# Fitting a minibinder to the helical face of NifU

A single phenylalanine lies among the leucines, isoleucines and methionines of a mostly helical site on nitrogen fixation protein NifU from Campylobacterota. The binder aimed at this site has 70 residues and three helices.

Target sequence, possibly one domain of the protein: MDKNELYDVTMDHMMNPRNYGKLESPSAQGIGKNPENGEMVIVYLSISDGKIEDIRFQAKACMTTIIAGSIFTETIKGVTIEESIELAKIMLDKLDQMPPEEAACSEMVAEAFLAALEHFEAKKSDTQALVPTHMISKACVVPKEGE

Starting binder: SKEEIEKAIDEYLDEAEDLLEEIEKEDDEEEKKIKRILIIFLIILGIVKAYISGDPDKLKEILEFIKKIV

Backbone model:
């Protein structure tokens, strides 16, 4: 991809964000949340034949997050579940090396996606599985009763 | 200004293009594919953040991070 293509793709996503909104009958949903400011992303998945057939998202967040969601969802659409997990996990691992304020928008989107895949898996054994929420904090939220 | 941001984006894209060419030298096709996707994603978000914030220094920070991945 050359310099002109990179610029044109960027302008297109800024002017025409893709995949924003709900799916009518999603296979799964997931939430990525920034606990510091309450911003969040919800991802909706339609999965067929082990692939991300369709994906949508909504955001209670800044415009940068909406554009990150546009790029991520367009990239992941039609990808196998296995490849999408690897991409999202590597993305989150590399984003952990950035200052939180620079990484937060992309982390919310990727965590919402991984939460949605977790929801999809959980629904195989429990159709009433709750929609998971993943926090974007670098530090793990450790639930320590009395610790 | 808008003109300062556009100039910074142009210089950023020159460096970004060179980094993408460096990825293509990797022999591992699976690693190359994943790096390409991630780095293009980060390049695009850098431009978006520069426009939205009006701060061209954000481009330098993101570029240094991309260099660590490559």
């Amino acid at each position: 991809m050359d310099k002109n293509e990179l610029y044109d793709v960027t302008m297109d996503h800024m002017m025409n964000p893709r995949n924003y909104g709900k799916l009518e009958s999603p296979s799964a949903q997931g939430i990525g949340k920034n606990p510091e400011n309450g911003e969040m992303v919800i991802v909706y998945l339609s999965i067929s034949d082990g692939k991300i057939e369709d994906i949508r998202f909504q955001a209670k967040a800044c415009m940068t997050t909406i554009i990150a969601g546009s790029i991520f969802t367009e990239t992941i659409k039609g990808v196998t579940i296995e490849e999408s997990i690897e991409l999202a996990k590597i993305m989150l691992d590399k984003l952990d090396q950035m200052p939180p304020e620079e990484a937060a928008c992309s982390e919310m989107v990727a965590e919402a996606f991984l939460a949605a895949l977790e929801h999809f898996e959980a629904k195989k054994s429990d159709t009433q599985a709750l929609v998971p929420t993943h926090m974007i904090s670098k530090a793990c939220v450790v639930p320590k009763e009395g610790e | 200004s808008k003109e300062e941001i556009e100039k910074a984006i142009d210089e950023y894209l020159d460096e970004a293009e060179d980094l993408l060419e460096e990825i293509e030298k990797e022999d591992d096709e699976e690693e190359k594919k994943i790096k390409r996707i991630l780095i293009i994603f980060l390049i695009i978000l850098g431009i978006v953040k520069a426009y939205i914030s009006g701060d061209p220094d954000k481009l330098k920070e993101i570029l240094e991070f991309i260099k660590k991945i490559v």

That phenylalanine is the target's F72. Binder helix 2 runs across the surrounding hydrophobic surface, helix 1 meets the target's N-terminal end, and helix 3 lies near target residues K94 to E102. All structures here are computed, and every effect on binding is an estimate that no experiment has checked. Each round mutates the incumbent, the best design so far, and is compared with it.

## Round 1: L38T

Would L38T outcompete the incumbent for the target?

Prediction: No, it would plausibly lose. On binder helix 2, L38 rests against the target's M91 and K94, whereas threonine only grazes M91. A shorter, more polar side chain probably covers this surface less well. The starting design stays.

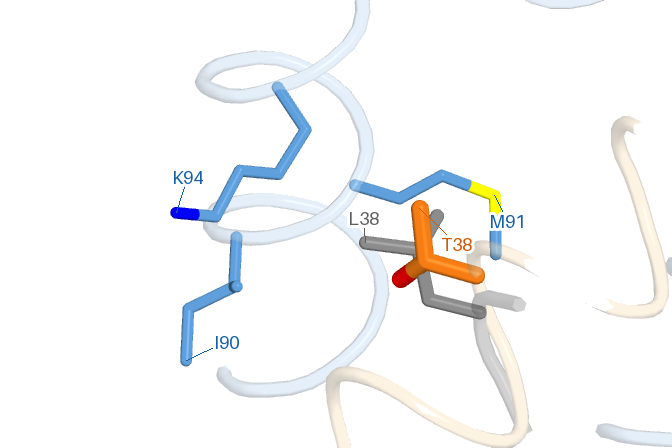
L38T beside target I90, M91 and K94, with the old side chain gray, the new one orange and target residues blue. Here and below, any dashes link polar atoms that lie close in one sampled model; the description keeps to bonds found in a majority of the models.

## Round 2: L42Y/F65Y

Is L42Y/F65Y expected to raise or lower binding?

Prediction: Lower it, most likely. Binder L42 brushes the target's L95, and F65 on helix 3 lies against target K94, Q97 and M98. The variant cannot be placed reliably, so its contacts are unknown. Extra bulk or a poorly accommodated hydroxyl could be responsible. Neither tyrosine is kept.

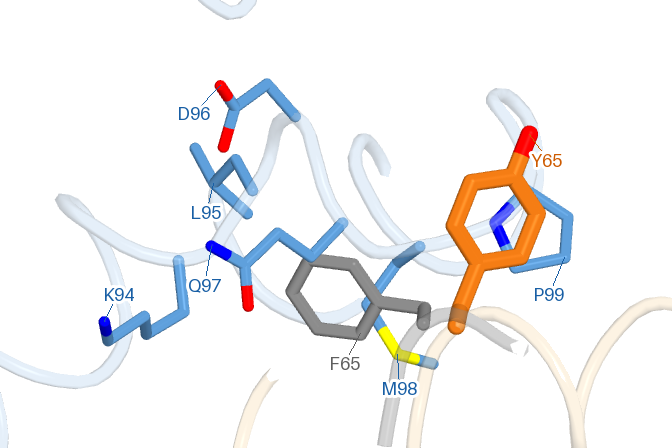
F65Y with the target stretch from K94 to P99.

## Round 3: L13M/E30S/F41K

Does L13M/E30S/F41K gain or lose affinity?

Prediction: It loses affinity and is set aside. In the incumbent, L13 touches target K3, L6 and Y7, E30 sits near the target's acidic E83 and E86, and F41 nestles among target A68, I71, F72, M91 and S106. No trustworthy pose emerges for the variant. Burying lysine in that largely nonpolar pocket is the likeliest cost, though it is not tested alone.

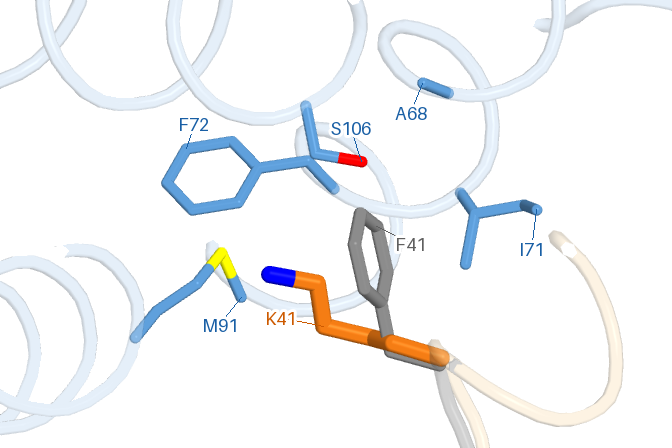
F41K, laid onto the earlier design's pose, among target A68, I71, F72, M91 and S106.

## Round 4: I52D

Would I52D beat the incumbent to the target?

Prediction: Yes, plausibly by a wide margin. At the end of helix 2, I52 leans on target M63 and T64. Aspartate barely reaches T64, while binder L45 picks up contact with target I67. These contacts hardly explain so large a gain, though a small polar residue may let the helix settle better. I52D joins the incumbent.

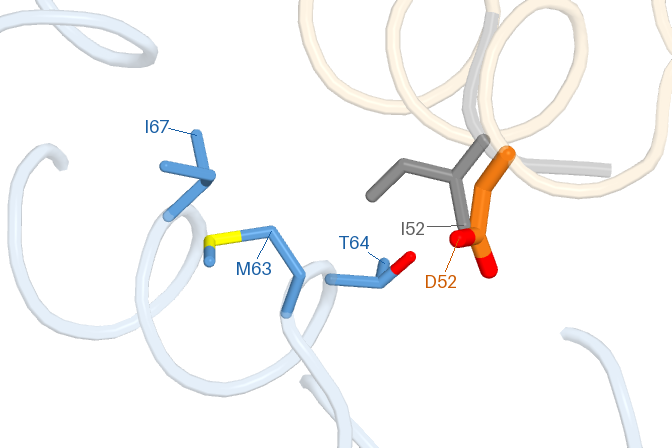
I52D next to target M63, T64 and I67.

## Round 5: I9L/L13M/I40L

Should I9L/L13M/I40L strengthen or weaken binding?

Prediction: Weaken it sharply, most likely. On helix 1, M13 keeps the leucine's partners, but L9 nearly loses hold of target Y7. On helix 2, L40 trades light contact with target M1 and L6 for V9 and I71. The pose shifts, parting binder I37 from target L87 and binder F41 from target I71. Even conservative swaps can apparently unseat a helix, and these are dropped.

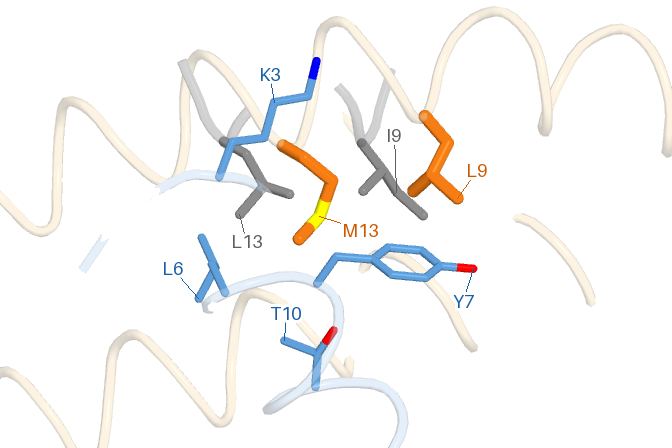
L13M and I9L facing target K3, L6, Y7 and T10.

## Round 6: E30R/F41M

Does affinity rise or fall with E30R/F41M?

Prediction: It falls steeply, and the incumbent stands. Arginine should remove the repulsion between binder E30 and target E86, yet the variant finds no dependable pose. Flexible methionine may be a poor substitute for the flat ring of F41 against target A68, I71 and M91, although the two mutations cannot be separated.

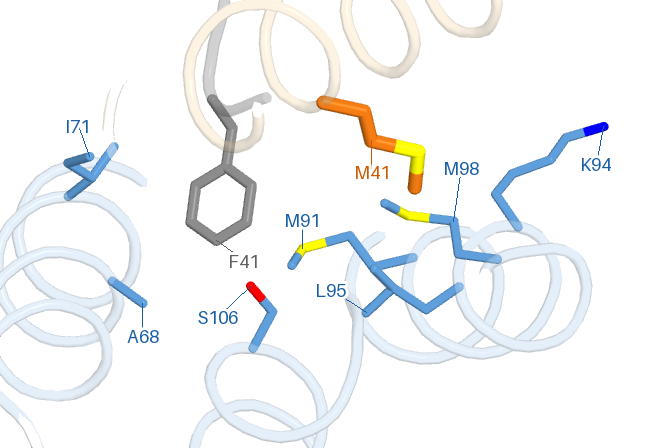
F41M, laid onto the earlier design's pose, near target A68, I71, M91 and S106.

## Round 7: E17K/I34R/I37L

Would E17K/I34R/I37L outcompete the incumbent?

Prediction: No, it would plausibly lose badly. Although close to the target's acidic D2, binder E17 hydrogen-bonds to the backbone of target K3, and lysine gives up that bond. R34 and L37 still meet target I90 and L87, respectively, but binder L45 leaves target I67 and A68. The lost bond and looser packing probably outweigh any relief of charge. Nothing carries forward.

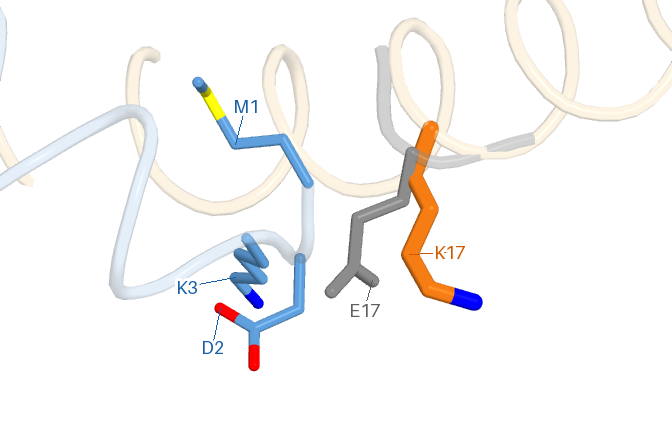
E17K beside target M1, D2 and K3.

## Round 8: L38I/K58V

Is L38I/K58V likely to raise or lower binding?

Prediction: Raise it, most likely. Isoleucine at binder position 38 keeps target M91 and exchanges K94 for the more hydrophobic I90. On helix 3, valine gives up the salt bridge from K58 to target E102. A snugger fit at 38 could explain the gain, but neither mutation is isolated. Both enter the incumbent.

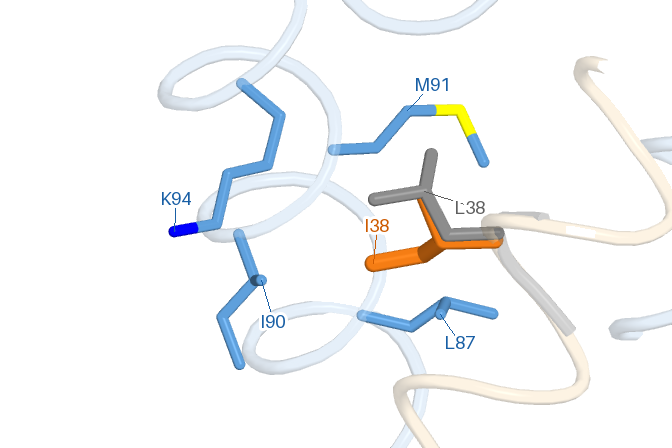
L38I with target L87, I90, M91 and K94.

## Round 9: D10R/E17V

Does D10R/E17V gain or lose affinity?

Prediction: It loses affinity and is discarded. Binder D10 forms a salt bridge with target K3, while arginine finds no steady partner. V17 touches target D2 and K3 but cannot make the glutamate's hydrogen bond. Nearby, binder L20 and I40 slip off target L6 and M1. The acidic face of helix 1 seems to help secure the target's N-terminus.

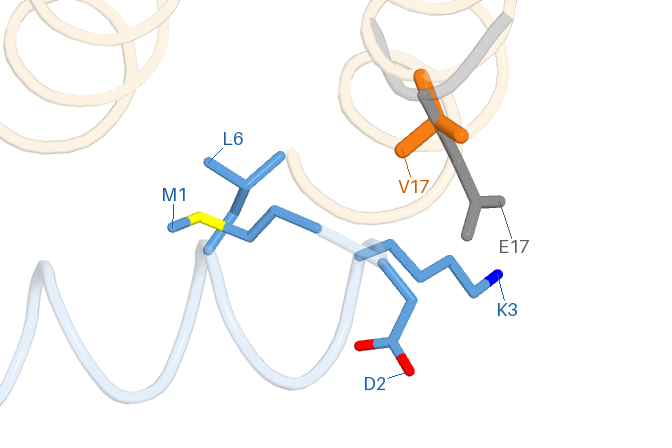
E17V near target M1, D2, K3 and L6.

## Round 10: I69L

Would I69L win the target from the incumbent?

Prediction: Plausibly not; they look evenly matched. Near the binder's C-terminus, either side chain rests on target K94, suggesting that branching matters little at this edge. I69 stays.

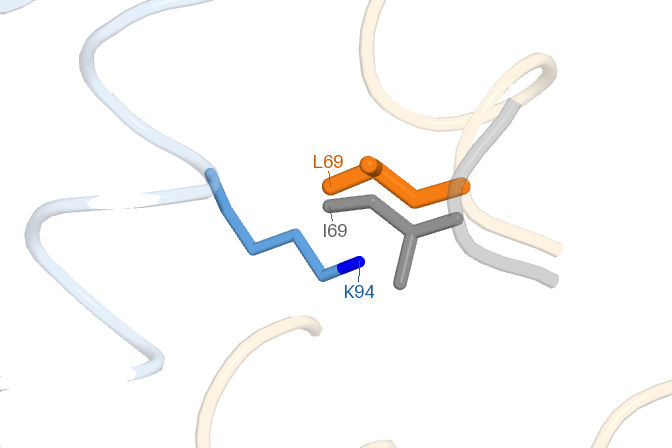
I69L against target K94.

## Round 11: D14N/F41Y/F65L

Would D14N/F41Y/F65L be expected to raise or lower binding?

Prediction: Lower it considerably, most likely. N14 turns a salt bridge with target K3 into a hydrogen bond. Y41 retains target A68 but loses I71, M91 and S106, and L65 moves from target Q97 and M98 to P99 and E102 as the pose shifts. The pocket may have no place for tyrosine's hydroxyl, though any of the mutations could contribute. None is kept.

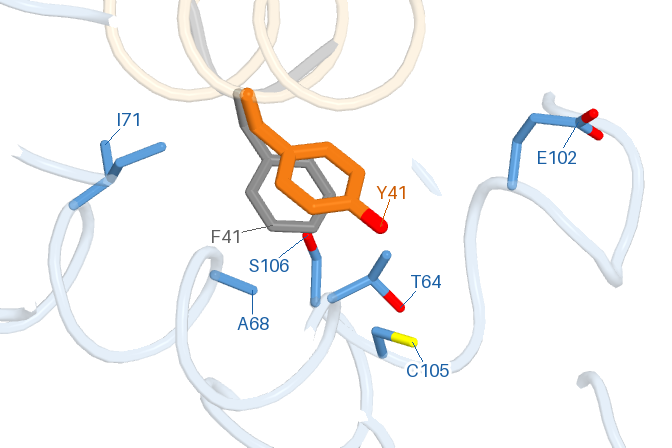
F41Y, with the old binder laid onto the new pose, near target A68, I71 and S106.

## Round 12: I44Q/F65I

Is affinity gained or lost with I44Q/F65I?

Prediction: Much is lost, so the incumbent remains. Binder I44 sits on target T10 and I71, and F65 covers target Q97 and M98. The variant's placement is too uncertain to read contacts from. A polar amide in the middle of helix 2 and a missing ring on helix 3 could each weaken the packing.

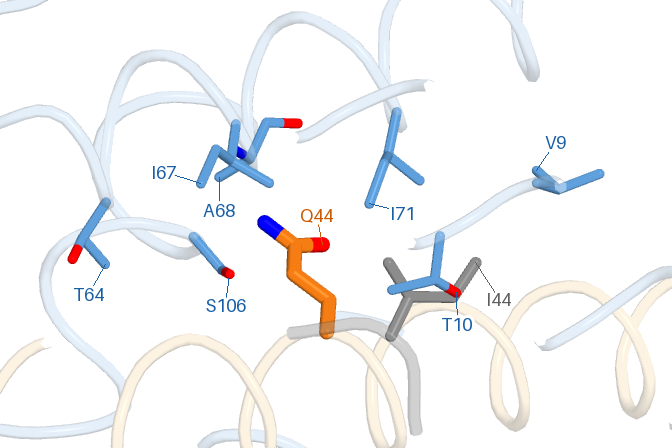
I44Q among target V9, T10, I67, A68 and I71.

## Round 13: I44Y/L45M/K49I

Would I44Y/L45M/K49I outcompete the incumbent?

Prediction: Yes, plausibly it would. Y44 keeps target I71 and reaches L6 and V9 in place of T10. M45 holds target A68 but releases I67, and I49 swaps a hydrogen bond to the backbone of target E101 for packing against E102. Binder F41 trades target A68 for F72, and binder K33 pairs with target E83. The larger ring may bridge the target's helices better, but the credit is shared. This variant becomes the incumbent.

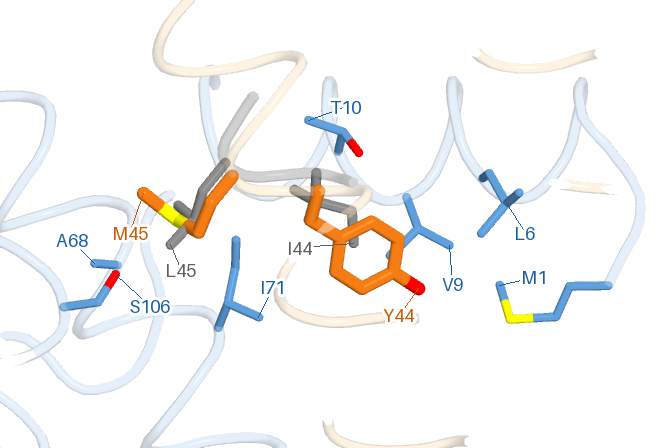
I44Y and L45M with target L6, V9, T10, A68 and I71.

## Round 14: A16G/E30K/I62F

Should A16G/E30K/I62F raise or lower binding?

Prediction: Neither; binding likely stays about the same. K30 turns repulsion from target E86 into a salt bridge, and F62 settles on target M98 and E102, which isoleucine only skims. Binder position 16 has no steady target contact either way. The new contacts may be worth little, or glycine may offset them by loosening helix 1. The incumbent is unchanged.

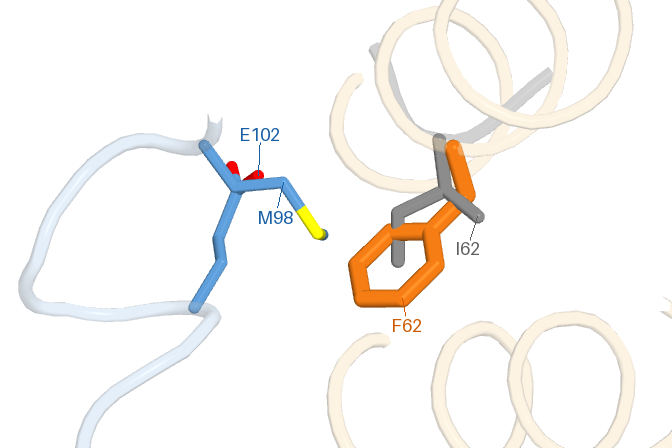
I62F beside target M98 and E102.

## Round 15: E29S/Y51F

Does E29S/Y51F gain or lose affinity?

Prediction: Neither; affinity is essentially unchanged. Binder position 29 makes no lasting target contact. F51 loses the tyrosine's hydrogen bond to target Y7 but still lies on target M11 and M14, so the ring probably matters more than its hydroxyl. The incumbent keeps E29 and Y51.

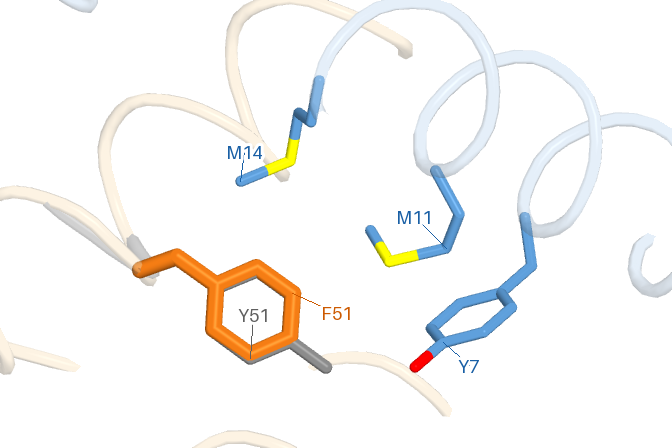
Y51F with target Y7, M11 and M14.

## Round 16: I43L/I47F

Would I43L/I47F prevail over the incumbent?

Prediction: No, it would plausibly fall far behind. On helix 2, I43 meets target L6 and I47 meets target T10. The variant yields no convincing complex. Phenylalanine may be too large for the space against the target's first helix, though the leucine could also be at fault. Both isoleucines stay.

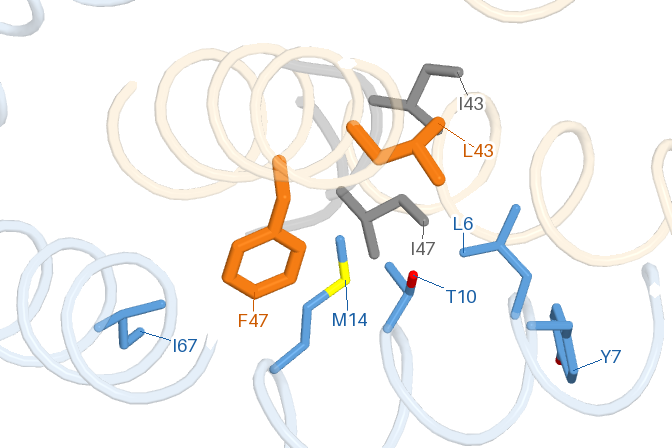
I47F and I43L facing target L6, Y7, T10 and M14.

## Round 17: I40N/D52E

Is I40N/D52E expected to raise or lower binding?

Prediction: Lower it greatly, most likely. In the incumbent, I40 touches target M1, and D52 now hydrogen-bonds to target T64. The variant has no reliable pose. Asparagine removes a hydrophobic side chain, and glutamate may overshoot the threonine, so either could be responsible. Both are dropped.

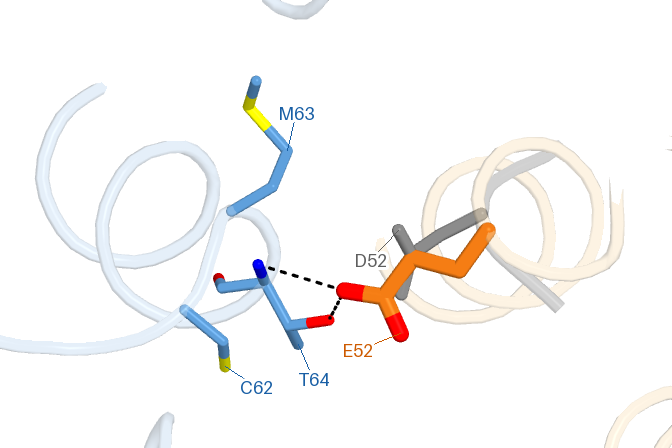
D52E near target C62, M63 and T64.

## Round 18: Y44Q/M45L/V48G

Does affinity go up or down with Y44Q/M45L/V48G?

Prediction: It goes down, and the incumbent holds. Q44 hydrogen-bonds to target T10 and keeps I71 but abandons L6 and V9. L45 only grazes target A68 and its surroundings, and G48 loses most of the valine's contact with target M14, T64 and I67. New polar bonds, including one from binder D52 to the backbone of target T64, apparently cannot repay the lost packing.

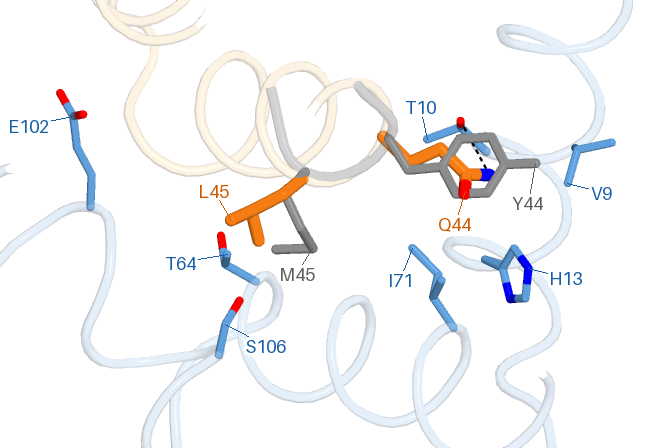
Y44Q and M45L with target V9, T10, T64, I71 and S106.

## Round 19: E6M

Would E6M outcompete the incumbent?

Prediction: No, it would plausibly lose by a lot. Binder E6 on helix 1 barely meets target Y7, and methionine makes no steady contact. The distant salt bridge between binder K33 and target E83 also disappears, but the contacts do not account for so large a drop. E6 stays.

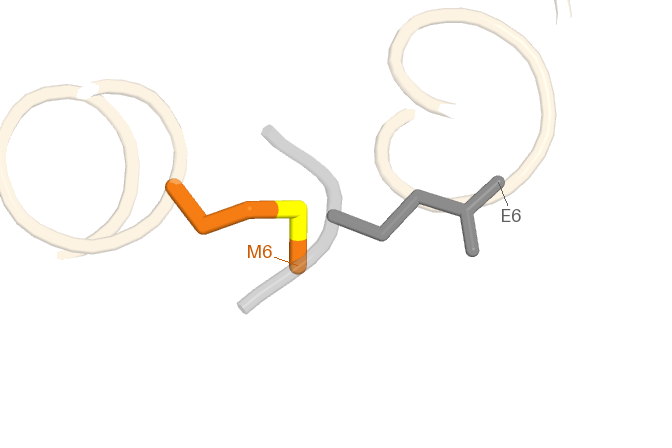
E6M, with the old binder laid onto the new pose and no target residue close enough to draw.

## What this target wants from a binder

The best design comes from round 13 and carries L38I/I44Y/L45M/K49I/I52D/K58V. It is predicted to bind far better than the starting design, with a confidently modelled interface.

Final binder: SKEEIEKAIDEYLDEAEDLLEEIEKEDDEEEKKIKRIIIIFLIYMGIVIAYDSGDPDVLKEILEFIKKIV

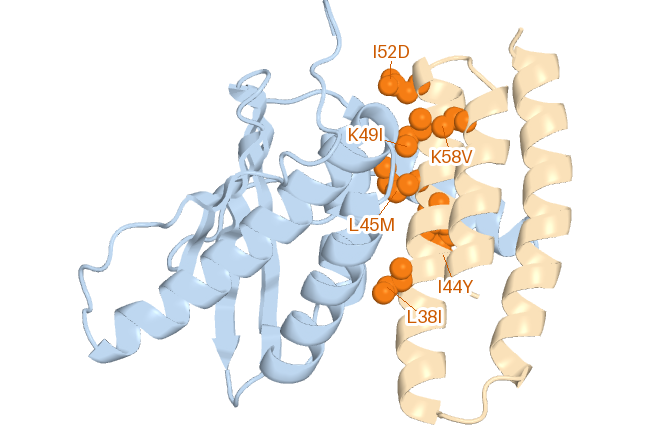
The whole final complex, with the target pale blue, the binder pale orange and the side chains that differ from the start as orange spheres.

The predictions favor a hydrophobic helix 2 centered on F41, which meets target I71, F72 and M91. Around it, they favor I38 against target L87, I90 and M91, Y44 across target L6, V9 and I71, and aliphatic side chains at binder positions 40, 43, 45, 47, 48 and 49. The helix ends well with an aromatic ring at 51 and a short aspartate at 52, beside target T64. Flanking it, the favored design keeps acidic D10, D14 and E17 around target K3, and F65 over target Q97 and M98.

The predictions disfavor threonine at binder position 38 and methionine at 6. They also disfavor every variant that replaces F41, F65 or E17, puts glutamine at 44, or enlarges I47 or D52, although those mutations always come with others. Trading the target's modelled hydrophobic contacts for new polar bonds, or adding salt bridges at the rim, brings no clear predicted reward.